Mutating a minibinder against Ureaplasma dihydrofolate reductase

The target is dihydrofolate reductase from Ureaplasma: MLKLIWCQTLNGGISKNNKLPWYIKEELDHFYKTTKNHKIIMGKNTFDSLDQKPLNNRTNIIFSSIMQTPEDESYFVTNDFQQVLNDAKKEDIFIIGGKELFDIFLAYADVLIVSVLKDYYDCDLYMKVDYNNFNLDKQDVYDNFIVNYYSNKKEK

The starting design is a 66-residue minibinder: MFEELKQRLKEVAESDISLSELAHFLRNFILQYGYPEEDEPNGLSEEQKEELRKEIEEIIEKRKNQ

Co-folded model of the target and the binder:
């Protein structure tokens, strides 16, 4: 399945200056456990925000037309959109950001996993998603945030 | 490695960066060192990782109370 995962403020804010302006231990643990041992796909700006360091215990894929896979294969690079869609039919693949990549893949998403923060954070980039094609299947409630799990109504 | 990581946390805690930048740095720090490769551990014990996590929480809390 193709899955999109992100963390946002109540009004959809996802970053400030290409960085997450929050640190919430339980939300980071949620992200780590959910994506562990799967393929993750991110844009170059998101990878740069990680100091170009691949996340441990998962397969890191950068969606880029200008980067190349390094010789040590510590991460992989692709620009093949259709191959991502084909691979997502065989295994769970997570799109982890940023906004441009979410916007590209949203129309094909089987699942959205959205952490919604309780506190205010100043953001300059926002997700605006039409949830009409999704069912809210599950909520995990934490002290400082809620995780909403959406499935696509018309996956075919 | 542990003493070096503690020194890096002390340096960032004493910096004048914004709370937003501090949160970003500390998140990346934990992603890198708090979740090591299972087949290539970074030499940190579970107690040392917990001490780093506790120190990070104290840094954030102290900055919020400025």
């Amino acid at each position: 399945m193709l899955k999109l995962i992100w963390c946002q403020t109540l009004n959809g804010g996802i970053s400030k200056n290409n960085k997450l302006p929050w640190y919430i231990k339980e939300e980071l643990d949620h992200f780590y456990k959910t994506t562990k041992n799967h393929k993750i796909i991110m844009g170059k700006n998101t990878f740069d925000s990680l100091d170009q360091k691949p996340l441990n215990n998962r397969t890191n894929i950068i969606f880029s037309s200008i980067m190349q896979t390094p010789e040590d294969e510590s991460y992989f690079v692709t620009n093949d959109f259709q191959q991502v869609l084909n691979d997502a039919k065989k295994e769970d693949i997570f799109i982890i950001g940023g906004k441009e990549l979410f916007d590209i893949f949203l129309a094909y998403a089987d699942v959205l996993i959205v952490s919604v923060l309780k506190d205010y954070y100043d953001c300059d980039l926002y997700m605006k998603v039409d949830y009409n094609n999704f069912n809210l299947d599950k909520q995990d409630v934490y002290d400082n945030f809620i995780v909403n799990y959406y499935s696509n109504k018309k996956e075919k | 490695m542990f003493e070096e990581l503690k020194q890096r946390l002390k340096e960032v805690a004493e910096s004048d960066i914004s709370l937003s930048e501090l949160a970003h740095f500390l998140r990346n720090f934990i992603l890198q060192y708090g979740y090591p490769e299972e087949d290539e551990p970074n030499g940190l014990s579970e107690e040392q990782k917990e001490e780093l996590r506790k120190e990070i929480e104290e840094i954030i809390e102290k900055r919020k109370n400025q």

The site on the target combines a loop from Lix19 to Tyr23, a helix bearing Lys25, Leu28, Asp29 and Tyr32, and a stretch from Ser49 to Asn57. The binder meets it with its second helix, the following loop and part of its third helix. All structures here are predicted, and each effect comes from comparing computed interfaces, not from measurement. Every mutant is built on and judged against the best design so far, the incumbent.

What does Arg27Trp do in the binder's second helix? It is predicted to be harmful. The arginine hydrogen-bonds to the backbone of target Leu20 and Trp22 and lies against Tyr23 and Leu28. Tryptophan is bulkier and a more limited hydrogen-bond donor, and the mutant cannot be placed reliably on the target.

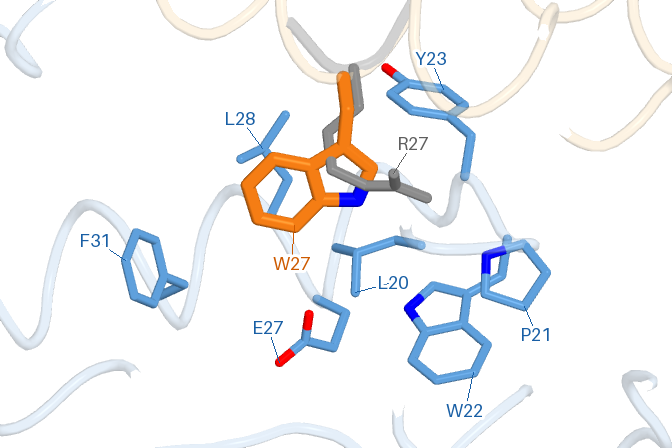
Arg27Trp, with the old side chain in gray, the new one in orange, and target residues including Leu20, Trp22 and Leu28 in blue. These views use one predicted model apiece and draw its polar contacts as dashes; only those that persist from model to model count as bonds in the text.

How about Glu21Ile, earlier in that helix? It scores below the incumbent. The glutamate forms a salt bridge with target Lys19, while the uncharged isoleucine finds no lasting partner, which probably explains the drop.

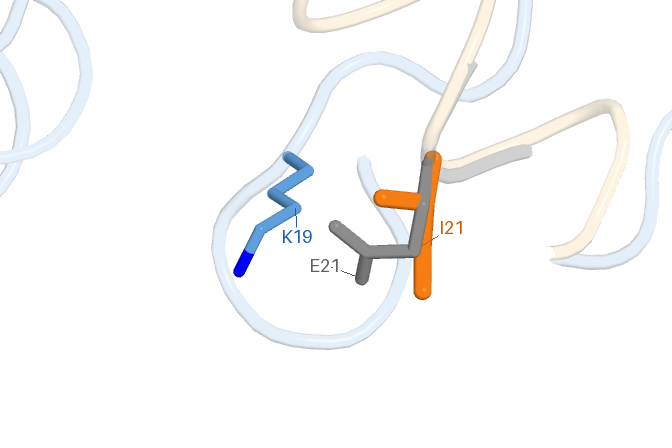
Glu21Ile beside target Lys19.

What happens with Tyr35Arg in the binder's loop? It is predicted to diminish binding sharply. The tyrosine hydrogen-bonds to target Asp29, rests against Tyr32 and reaches Asn56 through its backbone. With arginine, no dependable binding arrangement emerges, suggesting that the tyrosine is an anchor.

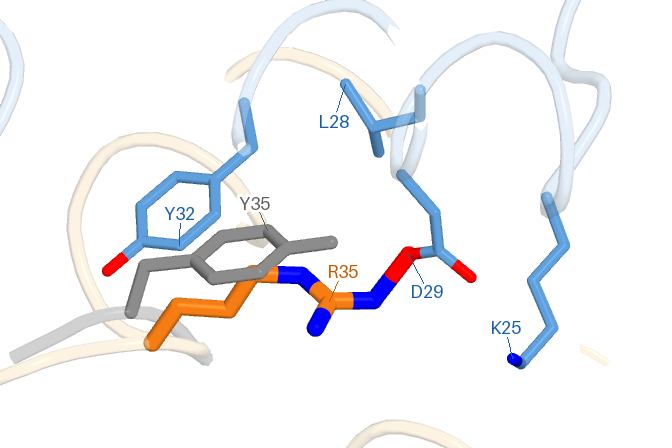
Tyr35Arg with target Lys25, Leu28, Asp29 and Tyr32.

Does Arg53Tyr, in the third helix, change anything? It is predicted to be helpful and is carried forward. The arginine only grazes target Lys25, whereas tyrosine settles against it, plausibly because a neutral ring can cover a lysine's carbon chain without repelling its charge. The binder's loop also adjusts: Glu40 gains a hydrogen bond to target Asn57, and Glu38 loses its salt bridge to target Lys36.

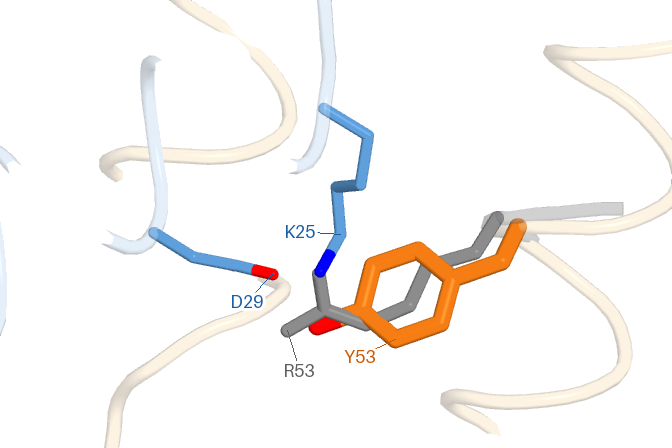
Arg53Tyr with target Lys25 and Asp29.

How does Gln32Ile fare in the second helix? It scores below the new incumbent. Isoleucine keeps the glutamine's contact with target Lys53 and adds Leu50, but binder His24 lets go of target Ser49, and binder Leu31 trades target Leu55 for Leu50. The extra hydrophobic contact may not repay the disturbance nearby.

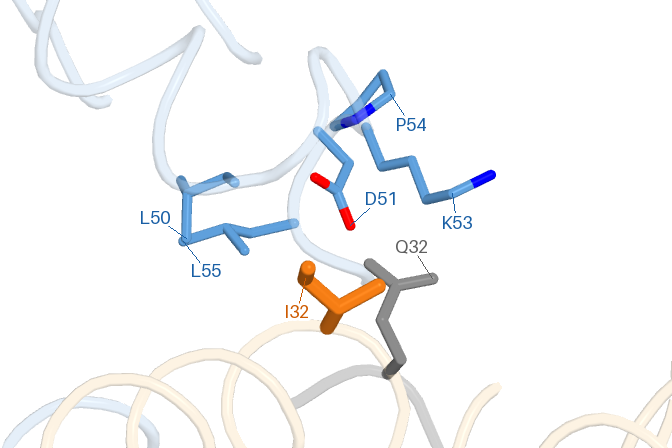
Gln32Ile with target residues including Leu50, Lys53 and Leu55.

What comes of Leu26Tyr in the same helix? It is predicted to diminish binding. The leucine just brushes target Tyr23, and the larger ring makes fuller contact. However, binder Tyr35 stops resting on target Leu28 and Asp29, so the local gain may carry a cost elsewhere.

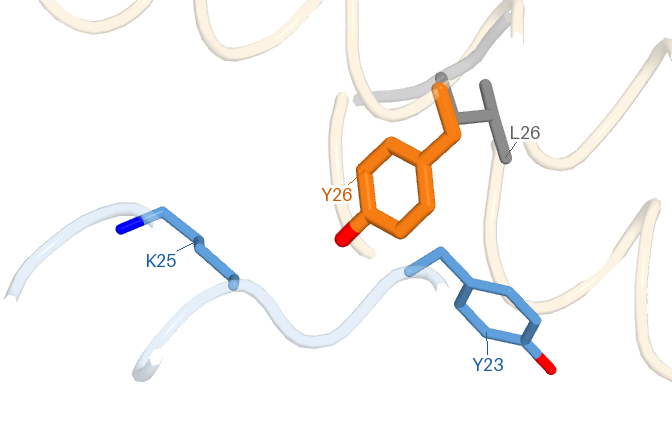
Leu26Tyr with target Tyr23 and Lys25.

What does Tyr35Arg do with binder Tyr53 in place? Again it scores far below the incumbent. Here Tyr35 lies against target Leu28, Asp29 and Tyr32 and hydrogen-bonds to the side chain and backbone of Asp29. Arginine could in principle pair with that aspartate, yet the mutant finds no convincing fit.

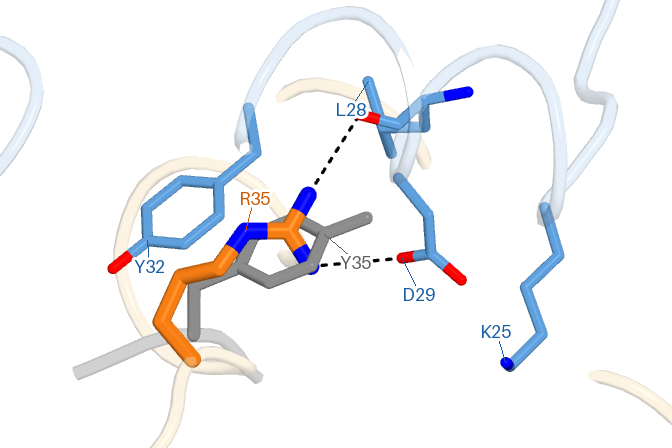
Tyr35Arg among target Lys25, Leu28, Asp29 and Tyr32.

And Asn28Arg, in the second helix? It is predicted to be harmful. The asparagine's hydrogen bond to the backbone of target Ser49 gives way to a salt bridge with Asp51. Binder Gln32 also loses touch with target Lys53, and binder Tyr35 with target Leu28, hinting that the longer side chain unsettles the interface.

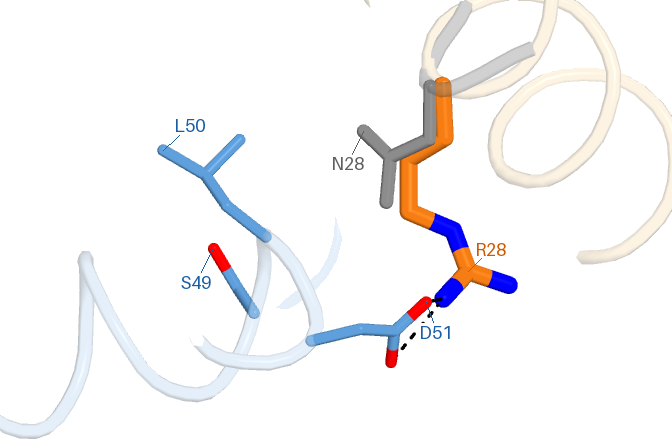
Asn28Arg with target Ser49, Leu50 and Asp51.

Where does Ile56Leu, in the third helix, leave the design? It scores far below the incumbent. Both isomers touch target Tyr23, and the scattered gains and losses elsewhere do not explain so large a fall.

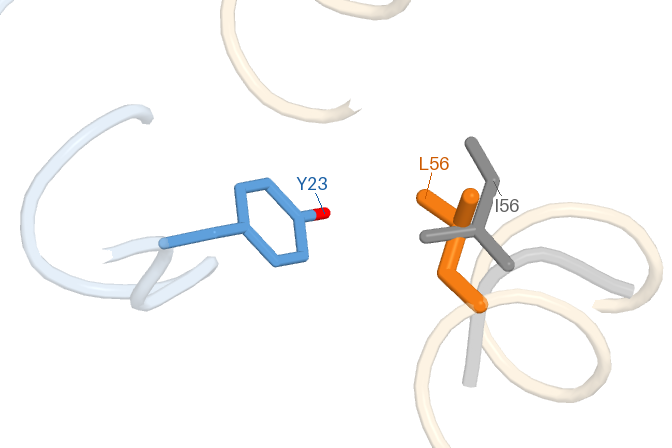
Ile56Leu beside target Tyr23.

What is the effect of Ala23Tyr in the second helix? It is predicted to boost binding, and this mutant becomes the incumbent. The alanine touches target Trp22 and Tyr23. The new ring keeps these contacts and extends to target Pro21, taking over from binder Ser20, while binder Leu26 closes on target Tyr23. A broad aromatic face seems to suit this ring-rich loop.

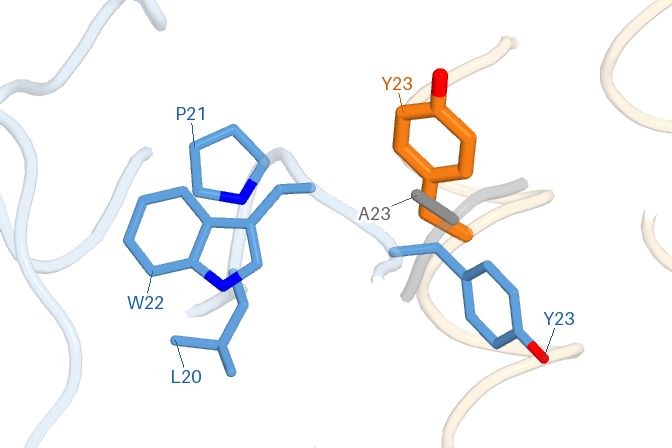
Binder Ala23Tyr with target Leu20, Pro21, Trp22 and Tyr23.

How does Arg27Trp behave on this background? Once more it is predicted to be harmful. This time tryptophan sits against target Leu20, Leu28 and Leu50, but the arginine's hydrogen bonds to the backbone of Leu20 and Trp22 are gone, as is binder Tyr35's bond to the backbone of target Asp29. Hydrophobic bulk appears to be a poor exchange.

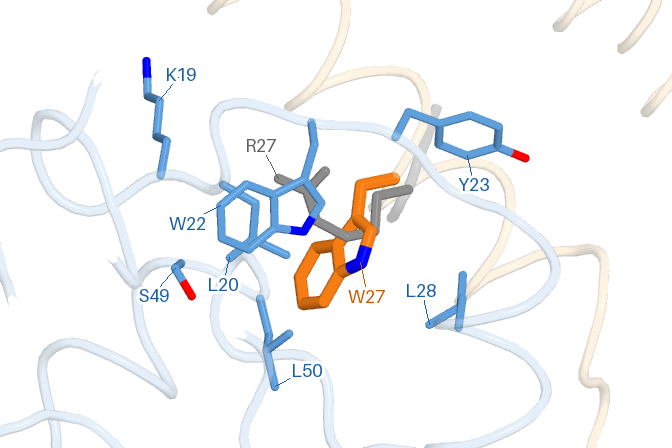
Arg27Trp with target residues including Leu20, Trp22, Leu28 and Leu50.

What about Gln32His? It is predicted to be harmless, scoring about level, and the incumbent stays. The glutamine now hydrogen-bonds to target Lys53. Histidine bonds to the backbone of target Leu50 instead, while still touching Lys53 and keeping the main-chain link to Asn56. Set beside isoleucine, this suggests a preference for polar side chains.

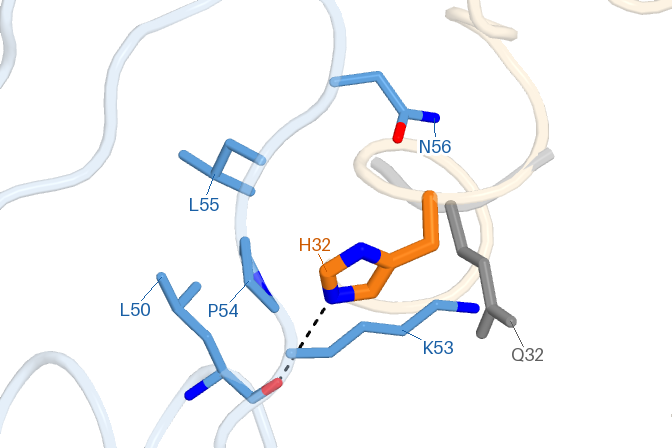
Gln32His with target residues including Leu50, Lys53 and Asn56.

What follows from Leu26Lys? It is predicted to be very harmful. Lysine touches target Tyr23 as leucine does, but the whole binder moves. Despite new salt bridges elsewhere, binder Tyr23 leaves target Pro21 and Trp22, and binder His24 leaves target Ser49. A charge is probably hard to accommodate at this nonpolar contact.

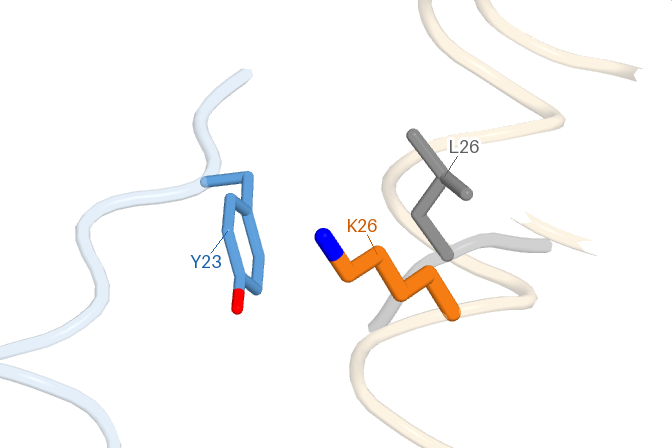
Leu26Lys beside target Tyr23.

How does Leu31Lys, further along the helix, compare? It scores far below the incumbent. The leucine nestles against target Leu28 and Leu55, and with lysine the binder's placement becomes uncertain. The likely cause is the cost of burying a charge between hydrophobic side chains.

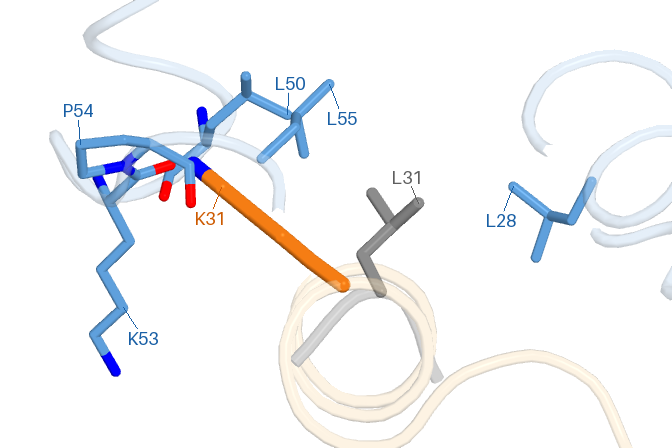
Leu31Lys overlaid on the earlier design's pose, with target residues including Leu28, Leu50 and Leu55.

And its neighbor, Ile30Gln? This mutation is predicted to be helpful and joins the incumbent. Glutamine retains the isoleucine's contacts with target Tyr23, Lys25 and Leu28, and adds hydrogen bonds to Tyr23, Asp29 and the backbone of Lys25. Binder His24 loses contact with target Lys19, but the amide's new polar partners apparently outweigh that.

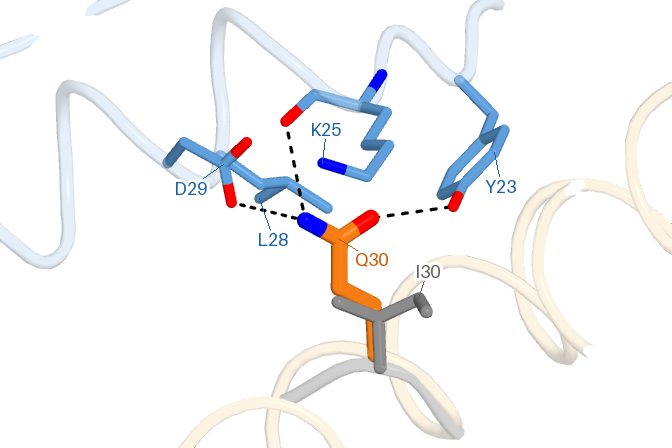
Ile30Gln with target Tyr23, Lys25, Leu28 and Asp29.

What does the binder mutation Tyr23Gln bring? It is predicted to diminish binding greatly. Like the original alanine, glutamine touches target Trp22 and Tyr23 but misses Pro21. Binder Gln30 also loses its hold on target Lys25 and its hydrogen bond to target Tyr23, so the ring may help seat the helix.

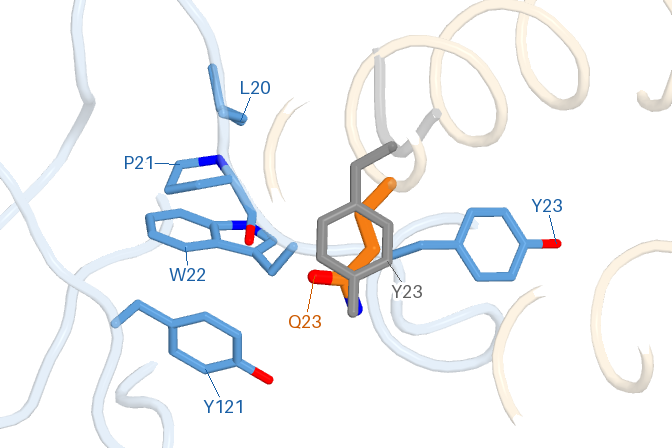
Binder Tyr23Gln with target residues including Pro21, Trp22 and Tyr23.

How does Asn28Asp turn out? It scores about the same as the incumbent and is not kept. The asparagine bonds to the backbone of target Ser49 and touches Leu50. Aspartate instead forms a salt bridge with target Lys53 while sitting near the negative Asp51, and attraction and repulsion may roughly cancel.

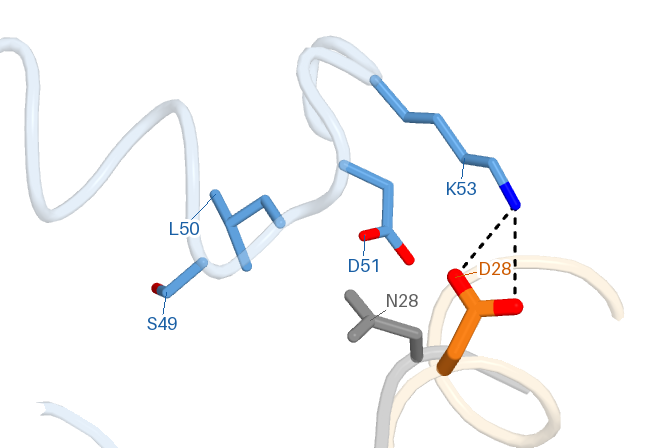
Asn28Asp with target Ser49, Leu50, Asp51 and Lys53.

What happens in the loop with Tyr35Trp? It is predicted to be very harmful. Tryptophan only skims target Tyr32 and loses the tyrosine's hydrogen bonds to Asp29 and Asn56, while binder Gln30 also loses its bond to target Asp29. Taken with arginine, this suggests that the site needs tyrosine's particular shape and hydroxyl group.

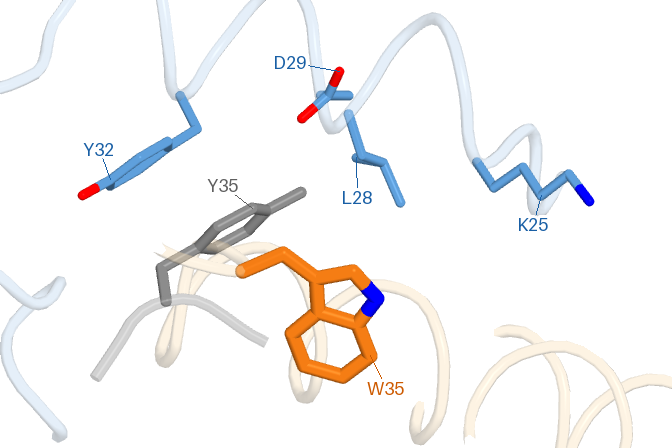
Tyr35Trp with target Lys25, Leu28, Asp29 and Tyr32.

What does Pro36Glu do next door? It scores far below the incumbent. The proline's backbone hydrogen-bonds to target Asn57, whereas glutamate leans on Asn56, and binder Gln30 loses its bonds to target Tyr23 and Lys25. Proline's rigidity may hold the loop in a useful shape.

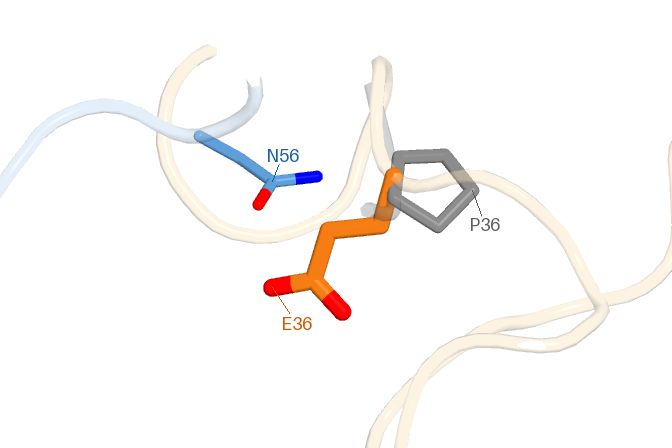
Pro36Glu beside target Asn56.

The best design carries Ala23Tyr, Ile30Gln and Arg53Tyr, has a confidently predicted interface and scores far above the start: MFEELKQRLKEVAESDISLSELYHFLRNFQLQYGYPEEDEPNGLSEEQKEELYKEIEEIIEKRKNQ

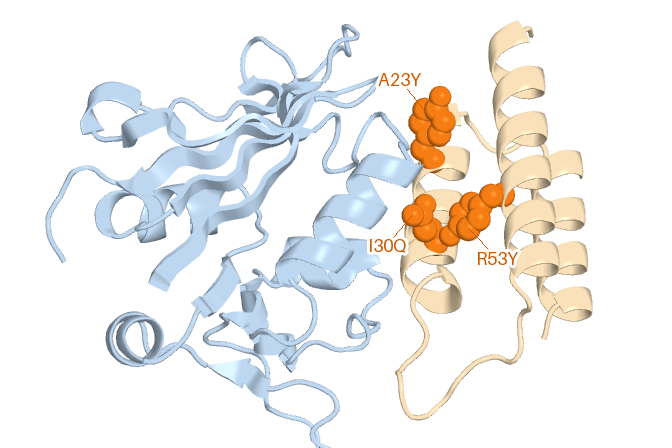
The final complex, with the target in pale blue, the binder in pale orange, and the Ala23Tyr, Ile30Gln and Arg53Tyr side chains as orange spheres.

The predictions favor a binder whose second helix carries most of the interface. That means tyrosine at 23 to cover target Pro21 and Trp22, glutamine at 30 to bond with target Tyr23, Lys25 and Asp29, and leucine at 31 against target Leu28 and Leu55. Leucine is preferred at 26, and so is arginine at 27, although its backbone hydrogen bonds to the target are absent from the final model. Positions 28 and 32 allow some polar variation, with asparagine or aspartate at the former and glutamine or histidine at the latter.

Beyond that helix, they favor binder Tyr35 against target Asp29 and Tyr32, proline at 36, tyrosine at 53 against target Lys25, and isoleucine at 56 against target Tyr23. They disfavor lysine at the nonpolar positions 26 and 31, bulkier replacements at 26, 27, 28 and 35, isoleucine at 21 or 32, and even leucine at 56. Above all, they favor new contacts that leave the existing anchors seated.